# Reading a nanobody interface on an AlpA family regulator

The target is an AlpA family phage regulatory protein from Methylococcaceae, possibly one domain of a longer chain. AlpA-type proteins are small regulators, typically of transcription.

Target sequence: MKQFFPSTIQFRKLPDVKESTGDSRTTHYRKIQDGLMTRPVSRGGGRVAWPGYEIDAINRARVSGFRDEAIKDLVTKLHELRSLETWA

The binder is a nanobody, a single antibody domain that reaches its target mostly through three loops, CDR1 to CDR3. Numbering is sequential along each chain.

Starting nanobody: QVQLVESGGGLVQAGGSLRLSCVVSGSISSIYIMGWYRQAPGKQRELVAAILFDGVTKYVDSVKGRFTISKDNAKKTVYLQMNSLKPEDTADYFCNLLTLLGGSIDVWGQGTQVTVSS

Predicted starting complex, target first:
């Protein structure tokens, strides 16, 4: 029997994202510009964050050795999934 | 070559249930995203549910609580359990797979029709 586990999107602010990726702020935003990282989500008042599962997916692909072209395609799909909500 | 074959569609009365299956043939990596899309006559195709390789699931609002996406890695199969079906769910349902294998592979199934009568 599958146990119900509520899911929530954990948002990560830039310091936590940098810790997760090991990238500088400059590198992180350059990757966004290059399609190698997802765009941030606005939290109002000029604040931004990233869904944690997106950072984890991109990190996993990079650790596994996939090249930039594959990462760009993953990022495109992750953006498409933003039209859906995580099951809670 | 990676191919997807959907099955499980059919005619069902409102309130009923169906389970769609999508079987992956060929190689996939540990990094993938699978989704179910649907397209009703005269409408644009919409993403309904998705499951990532790490187990994260996502749903469009109109199906939350009624539809469940799941996977069986051993059978290379993704399921869409559809409960409490409504006439508004009537559509062709398509399976999609993005998987990273060398590069990226993005493939679609042929679709399976779901018709919900009132």
């Amino acid at each position: 029997m599958k146990q119900f586990f509520p899911s929530t999107i954990q948002f990560r602010k830039l310091p936590d994202v940098k810790e997760s990726t090991g990238d500088s702020r400059t590198t992180h935003y350059r990757k966004i510009q290059d399609g190698l990282m997802t765009r941030p989500v606005s939290r109002g008042g000029g604040r931004v964050a990233w869904p944690g599962y997106e950072i984890d997916a991109i990190n996993r692909a990079r650790v596994s050795g996939f090249r930039d072209e594959a990462i760009k395609d993953l990022v495109t799909k992750l953006h498409e999934l933003r039209s859906l909500e995580t099951w809670a | 070559q990676v191919q997807l074959v959907e099955s499980g569609g059919g005619l069902v009365q409102a309130g009923g249930s169906l389970r769609l299956s999508c079987v992956v043939s060929g190689s996939i990596s540990s990094i993938y995203i699978m989704g179910w899309y649907r397209q009703a006559p005269g409408k644009q195709r919409e993403l309904v549910a998705a499951i990532l390789f790490d187990g994260v699931t996502k749903y469009v609002d109109s199906v939350k609580g009624r539809f469940t996406i799941s996977k069986d890695n051993a059978k290379k199969t993704v399921y869409l359990q559809m409960n409490s079906l409504k006439p508004e769910d009537t559509a062709d349902y398509f399976c999609n797979l993005l998987t990273l294998l060398g590069g990226s592979i993005d493939v679609w199934g042929q679709g399976t029709q779901v018709t919900v009568s009132s």

The starting nanobody sits on helical segments of the target. CDR1 and CDR2 lie over Tyr53, Ala57, Arg60 and Leu81, while CDR3 runs along Ala70, Asp73, Leu74 and Lys77. Near the target's end, Glu85 and Trp87 meet CDR2 and the framework beside it. The surface is therefore mixed: greasy patches broken up by charges.

Structures and binding outcomes alike are computational predictions here; nothing was measured. Each variant is compared with the template, the best design so far.

## 1. V56L + G102P + S104R

Predicted outcome for V56L + G102P + S104R: a large loss of affinity. The template stays as it was. In it, Val56 (CDR2) packs against the target's Tyr53, Gly102 (CDR3) just grazes Phe66, and Ser104 (CDR3) hydrogen-bonds to Asp73 and rests on Ala70. The model settles on no reliable pose for the variant. Proline's rigidity may disturb CDR3, but the three mutations can't be separated.

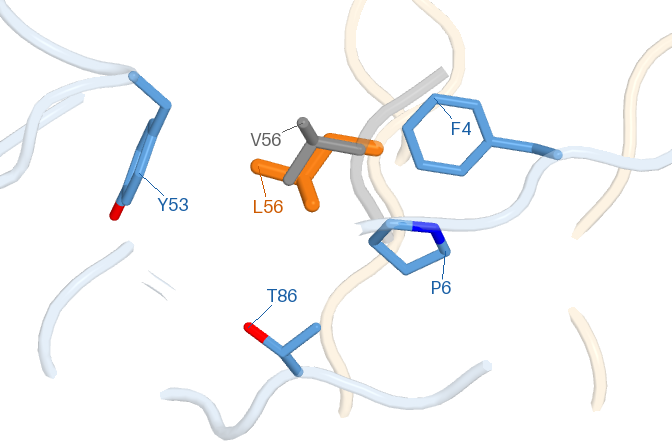
V56L beside the target's Phe4, Pro6, Tyr53 and Thr86 (old side chain gray, new one orange, target residues blue). Only one of the repeated predictions is pictured each time, with dashes for its possible hydrogen bonds; some don't hold up in repeat predictions, and the text doesn't count them.

## 2. V56F + S104A

Per the model, V56F + S104A probably impairs recognition of the target severely, so the template is kept. Val56 packs on Tyr53, and Ser104 hydrogen-bonds to Asp73. Alanine can't make that hydrogen bond with its side chain, which may contribute. Again there is no dependable pose, so the contacts can't say what Phe56 does here.

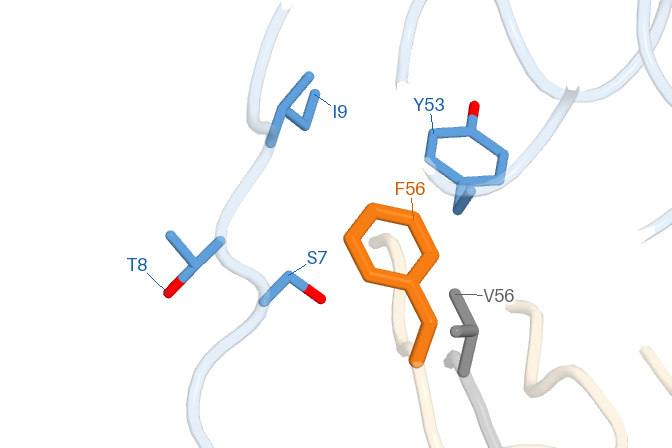
V56F with the target's Ser7, Thr8, Ile9 and Tyr53.

## 3. N96Y + G102N

Seemingly, the predicted affinity of the N96Y + G102N variant is lower than the template's, and the template carries on. Asn96 (CDR3) hydrogen-bonds to the target's Lys77; Tyr96 only packs against it. Asn102 lightly touches Ser64 and Phe66, little more than Gly102 did. Ala50 (CDR2) also loses Leu81. Swapping a polar contact for a bulky one may be a poor trade at Lys77, though G102N could share the blame.

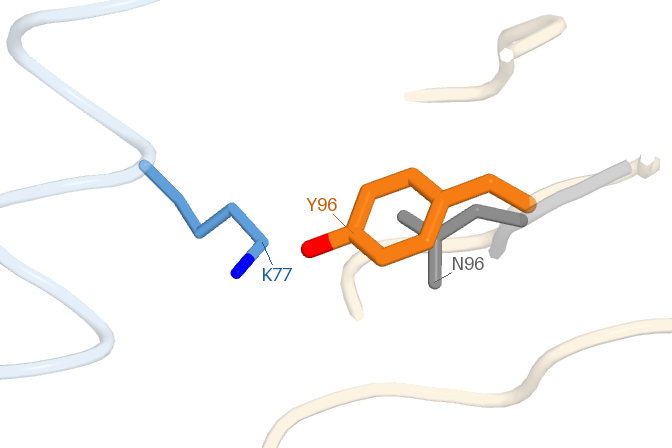
N96Y at the target's Lys77, with the old binder laid onto the new pose.

## 4. Y59W + L98F

Relative to the template, Y59W + L98F seems to favor complex formation with the target in the model, and this variant becomes the new template. Tyr59 (CDR2) pairs with Glu85 backbone to backbone and packs on Trp87; Trp59 gives up the pairing and packs on Thr86 and Trp87. In CDR3, Leu98 covers Leu74 and Lys77, and Phe98 adds Asp73. Asp106 gains a salt bridge with Lys77, while Tyr37, Leu47 and Ala50 lose some packing. The larger aromatic surfaces may help, but the pair can't be split here.

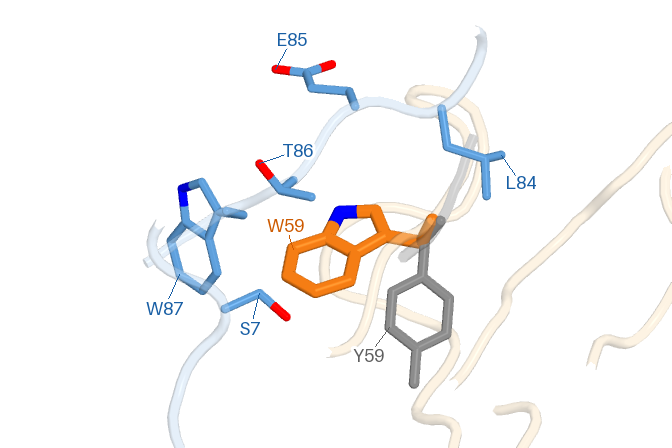
Y59W near the target's Ser7, Leu84, Glu85, Thr86 and Trp87.

## 5. S104F

Predicted outcome for S104F: a large loss of affinity. The template is unchanged. Ser104 is small, and it both packs on and hydrogen-bonds to the target's Asp73. Phenylalanine can't make that side-chain hydrogen bond and is much bulkier, so it may not fit. The model gives no trustworthy pose to check this against.

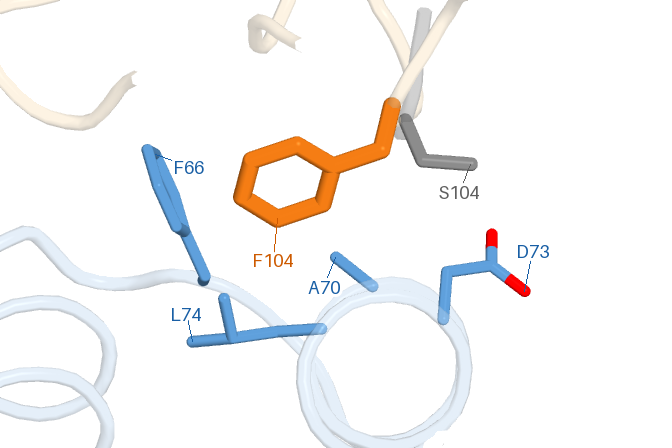
S104F facing the target's Phe66, Ala70, Asp73 and Leu74.

## 6. K58L

Per the model, K58L probably enhances recognition of the target, and Leu58 joins the template. Lys58 (CDR2) hydrogen-bonds to Tyr53 and packs on Leu81, Leu84 and Thr86. Leu58 keeps only the packing on Tyr53 and Leu81, the pose shifts, and Leu47 now reaches Leu81. An uncharged, greasy side chain probably suits the patch formed by Tyr53 and Leu81 better than a charged one.

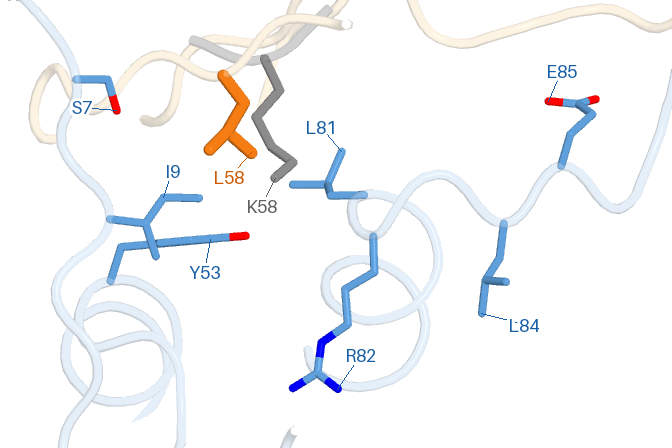
K58L around the target's Tyr53, Leu81, Leu84 and Glu85.

## 7. V56F + G102E + S104A

Seemingly, the predicted affinity of the V56F + G102E + S104A variant is higher than the template's, and all three mutations are carried forward. Val56 touches only Tyr53; Phe56 also covers Ser7, Thr8 and Ile9. Nearby, Ile51 and Thr57 now pack on Phe4, and Thr57 hydrogen-bonds to the backbone of Ser7. Ala104 keeps its packing on Asp73 without the hydrogen bond, and Glu102 makes no steady contact.

The wider reach of Phe56 may matter most, but that isn't isolated. V56F and S104A fared badly together on the starting design, so the changed background, G102E or both may count.

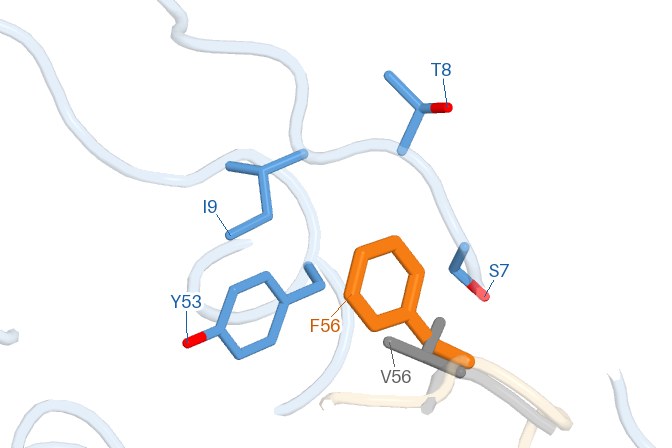
V56F with the target's Ser7, Thr8, Ile9 and Tyr53.

## 8. I31Y

Relative to the template, I31Y seems to leave complex formation with the target unaffected in the model, so the template stays. Ile31 (CDR1) packs on Arg60, Ala61 and Phe66. Tyr31 keeps the first two, swaps Phe66 for Leu74, and hydrogen-bonds to the backbone of Ala57. Leu47, Phe53 and Leu100 each lose a contact, which may cancel the gain.

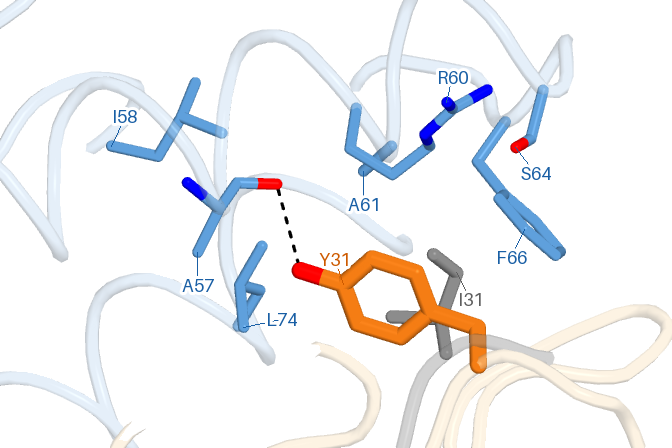
I31Y among the target's Ala57, Arg60, Ala61, Phe66 and Leu74.

## 9. F56G + L58K + W59Y

Predicted outcome for F56G + L58K + W59Y: a large loss of affinity. The template holds. Phe56 covers Ser7, Thr8, Ile9 and Tyr53, whereas Gly56 has no side chain to do so and makes no steady contact. Lys58 packs on Leu81 and hydrogen-bonds to its backbone but loses Tyr53. Trp59 packs on Pro6, and Tyr59 only grazes Thr86. The pose shifts, and Ile51 and Thr57 let go of Phe4. Losing so much greasy surface at once probably hurts, with no single mutation to blame.

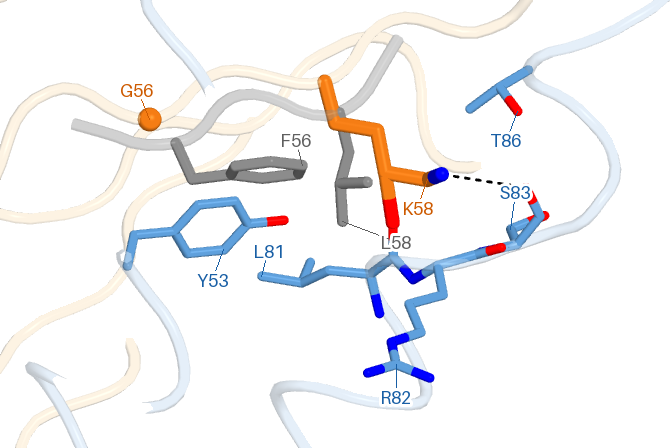
L58K and F56G near the target's Tyr53, Leu81, Arg82, Ser83 and Thr86, with the old binder laid onto the new pose.

## 10. F56Y + T57F

Per the model, F56Y + T57F probably impairs recognition of the target, and the template is retained. Tyr56 holds on to Tyr53 but loses Ser7, Thr8 and Ile9. Thr57 packs on Phe4 and hydrogen-bonds to Ser7 and to the backbone of Phe5; Phe57 packs on both phenylalanines but makes none of those hydrogen bonds. Framework residues Ile69 and Lys71 also lose backbone pairing with Phe4 and Lys2. Phenylalanine's lack of a polar side-chain group may be part of the cost.

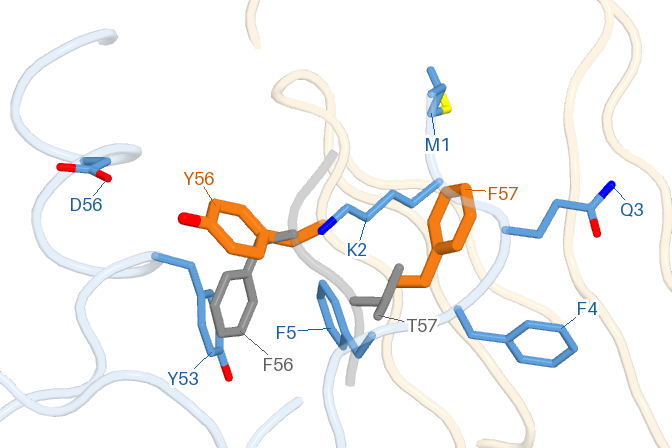
T57F and F56Y by the target's Lys2, Phe4, Phe5 and Tyr53.

## 11. L58V + F98M + L100I

Seemingly, the predicted affinity of the L58V + F98M + L100I variant is far lower than the template's, which remains in place. Leu58 packs on Tyr53 and Leu81, Phe98 on Asp73, Leu74 and Lys77, and Leu100 (CDR3) on Phe66 and Ala70. All three replacements are still greasy, so polarity doesn't explain the drop. Valine is smaller and methionine lacks an aromatic ring, but without a reliable pose the cause stays open.

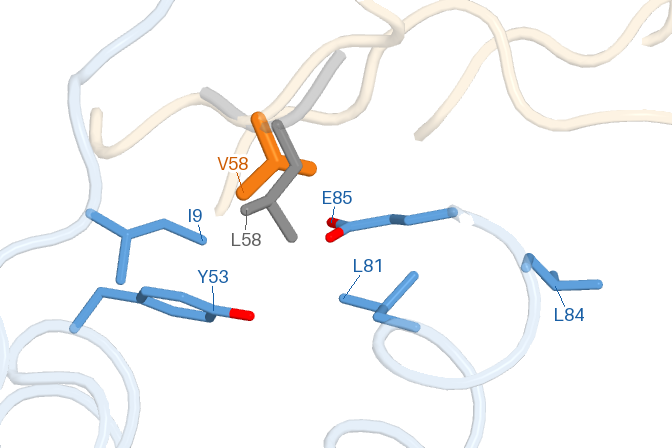
L58V near the target's Ile9, Tyr53, Leu81, Leu84 and Glu85.

## 12. A50Y + N96G + F98D

Relative to the template, A50Y + N96G + F98D seems to strongly disfavor complex formation with the target in the model. The template is kept. Ala50 only brushes Leu81, Asn96 hydrogen-bonds to Lys77, and Phe98 packs on Asp73, Leu74 and Lys77. Asp98 would bring a negative charge towards Asp73, which may repel it. Gly96 also lacks a side chain for the Lys77 hydrogen bond, and the model finds no firm pose.

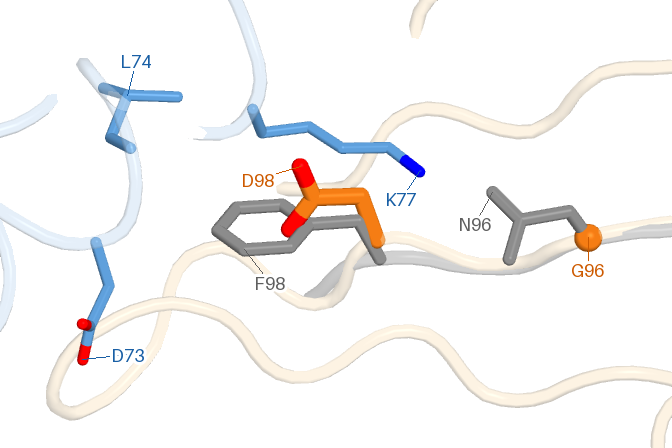
F98D and N96G at the target's Asp73, Leu74 and Lys77, with the variant laid onto the earlier design's pose.

## 13. L58D

Predicted outcome for L58D: a large loss of affinity. The template is unchanged. Leu58 packs on Tyr53 and Leu81; Asp58 loses both and merely grazes Ser7. As the pose shifts, Phe56 lets go of Ser7 and Thr8, and Ile51 of Phe4. Tyr37 gains hydrogen bonds to Lys77 and Glu80, evidently too little to compensate. A charged side chain probably can't replace leucine's greasy packing.

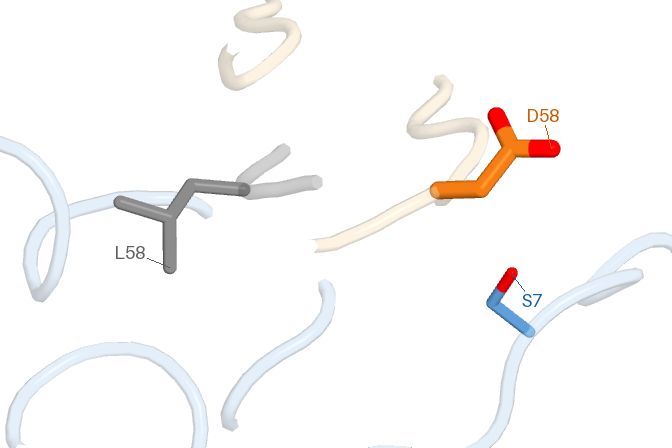
L58D by the target's Ser7, with the old binder laid onto the new pose.

## 14. L52W + L100M

Per the model, L52W + L100M probably impairs recognition of the target severely, leaving the template in place. Leu52 (CDR2) packs on Tyr53, and Leu100 on Phe66 and Ala70. Tryptophan is much larger than leucine and may crowd its surroundings. There is no settled pose, so neither mutation can be singled out.

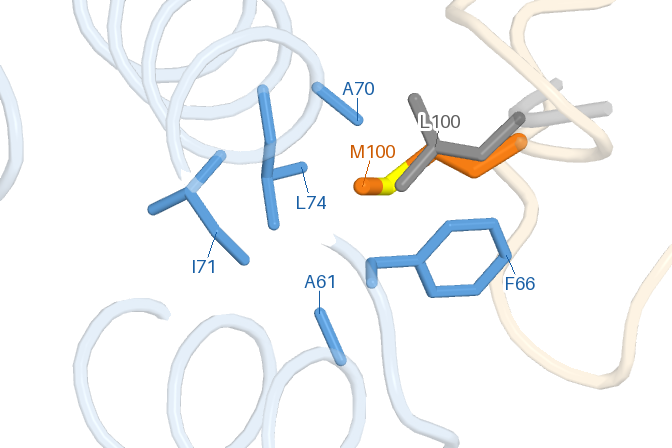
L100M near the target's Ala61, Phe66, Ala70 and Leu74.

## 15. L100K

Seemingly, the predicted affinity of the L100K variant is far lower than the template's, so Leu100 stays. Leucine packs on Phe66 and Ala70; lysine keeps only Phe66. Tyr37 gains a hydrogen bond to Lys77, and Thr68 touches Gln3, without rescuing the prediction. A positive charge is probably unwelcome against this greasy patch.

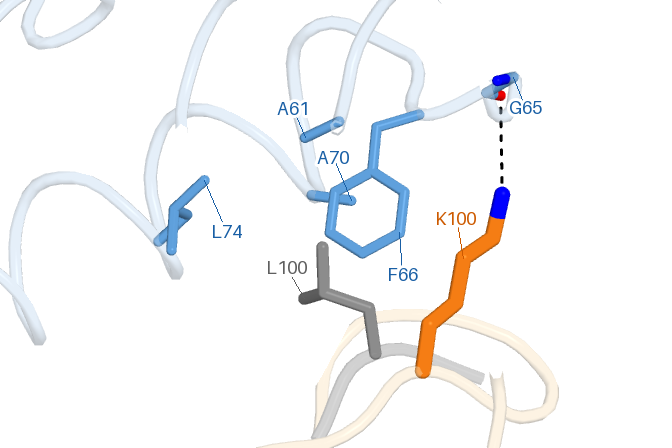
L100K facing the target's Ala61, Phe66, Ala70 and Leu74.

## 16. F98L + A104V

Relative to the template, F98L + A104V seems to strongly disfavor complex formation with the target in the model, and the template carries on. Phe98 covers Asp73, Leu74 and Lys77; Leu98 keeps only Lys77. Val104 still packs on Asp73 and adds Ala70. Further away, Ile51 and Thr57 lose Phe4. The smaller, non-aromatic Leu98 may cover too little, though A104V could contribute.

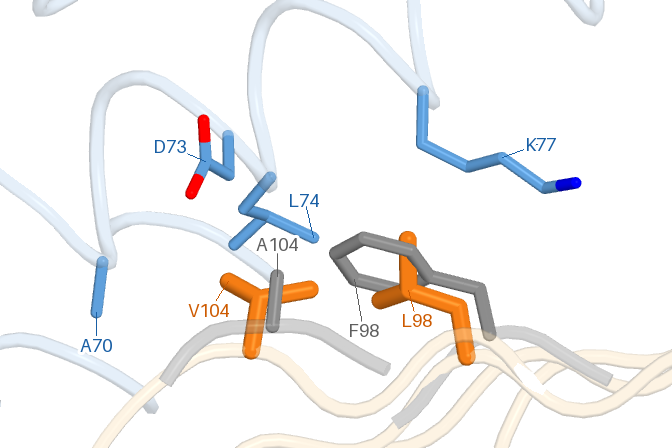
F98L and A104V over the target's Ala70, Asp73, Leu74 and Lys77.

## 17. L52F + F53W + D106G

Predicted outcome for L52F + F53W + D106G: a large loss of affinity. The template stays. Phe52 keeps Tyr53 and adds Leu78 and Leu81, and Trp53 (CDR2) packs on Ala57 and Arg60 just as Phe53 does. Asp106 (CDR3) forms a salt bridge with Lys77 despite lying close to the like-charged Glu80; Gly106 makes no steady contact. The lost salt bridge is a plausible cause, not an isolated one.

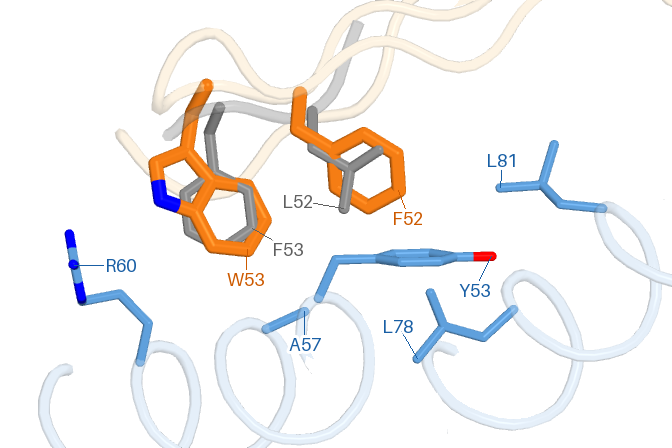
L52F and F53W against the target's Tyr53, Ala57, Arg60, Leu78 and Leu81.

## 18. F98V

Per the model, F98V probably impairs recognition of the target severely, and the template is kept. Phe98 packs on Asp73, Leu74 and Lys77. Valine is smaller and has no aromatic ring, so it probably can't cover the same surface. The mutation stands alone, so the predicted drop belongs to this position, even though no reliable pose shows how it arises.

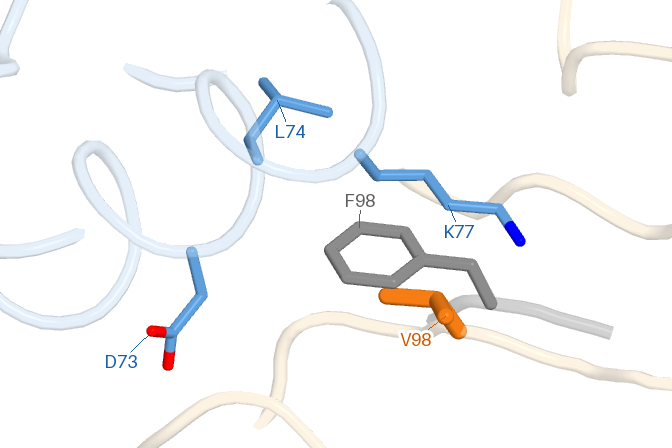
F98V at the target's Asp73, Leu74 and Lys77.

## The final design

The best design overall is the template set by V56F + G102E + S104A, which also carries K58L, Y59W and L98F. Its predicted affinity is far higher than the starting nanobody's, and its modelled interface is confident.

Final nanobody: QVQLVESGGGLVQAGGSLRLSCVVSGSISSIYIMGWYRQAPGKQRELVAAILFDGFTLWVDSVKGRFTISKDNAKKTVYLQMNSLKPEDTADYFCNLFTLLEGAIDVWGQGTQVTVSS

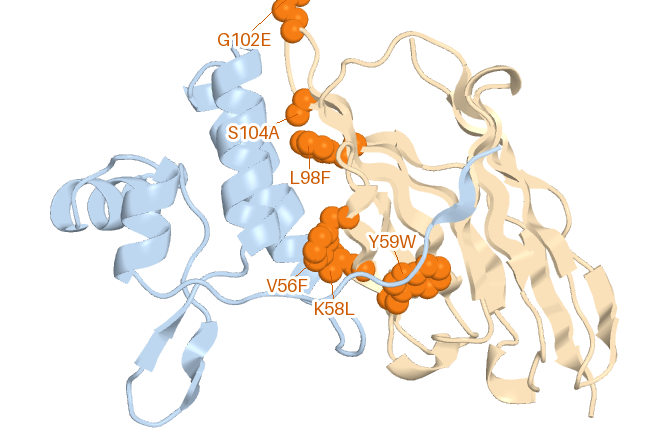
The whole final complex, target pale blue and binder pale orange, with the side chains that differ from the start as orange spheres.

## What this target wants from a binder

The predictions favor a greasy CDR2 over Tyr53 and Leu81. Position 58 has the clearest evidence: leucine beats lysine, and aspartate fails, each tested alone. Phe56 adds Ser7, Thr8 and Ile9 in the final design, but its benefit came alongside other mutations and seems to depend on its background. Thr57 is best left alone, since it joins packing on Phe4 with hydrogen bonds to Phe5 and Ser7.

In CDR3, position 98 favors phenylalanine, which spans Asp73, Leu74 and Lys77. Valine alone fails, and leucine, methionine and aspartate all appear in losing combinations. Leu100 should stay greasy against Phe66 and Ala70: lysine fails alone, and even isoleucine and methionine sit in failed combinations. Position 104 seems to want something small near Asp73, as phenylalanine alone is costly.

Lys77 appears to reward polar or acidic partners, here Asn96 and Asp106, though changes to either were tested only in company. CDR1 is more forgiving, with isoleucine and tyrosine predicted to be equals at position 31.

What to avoid, then, is charge against the greasy patches, bulk at position 104 and lost aromatic surface at position 98.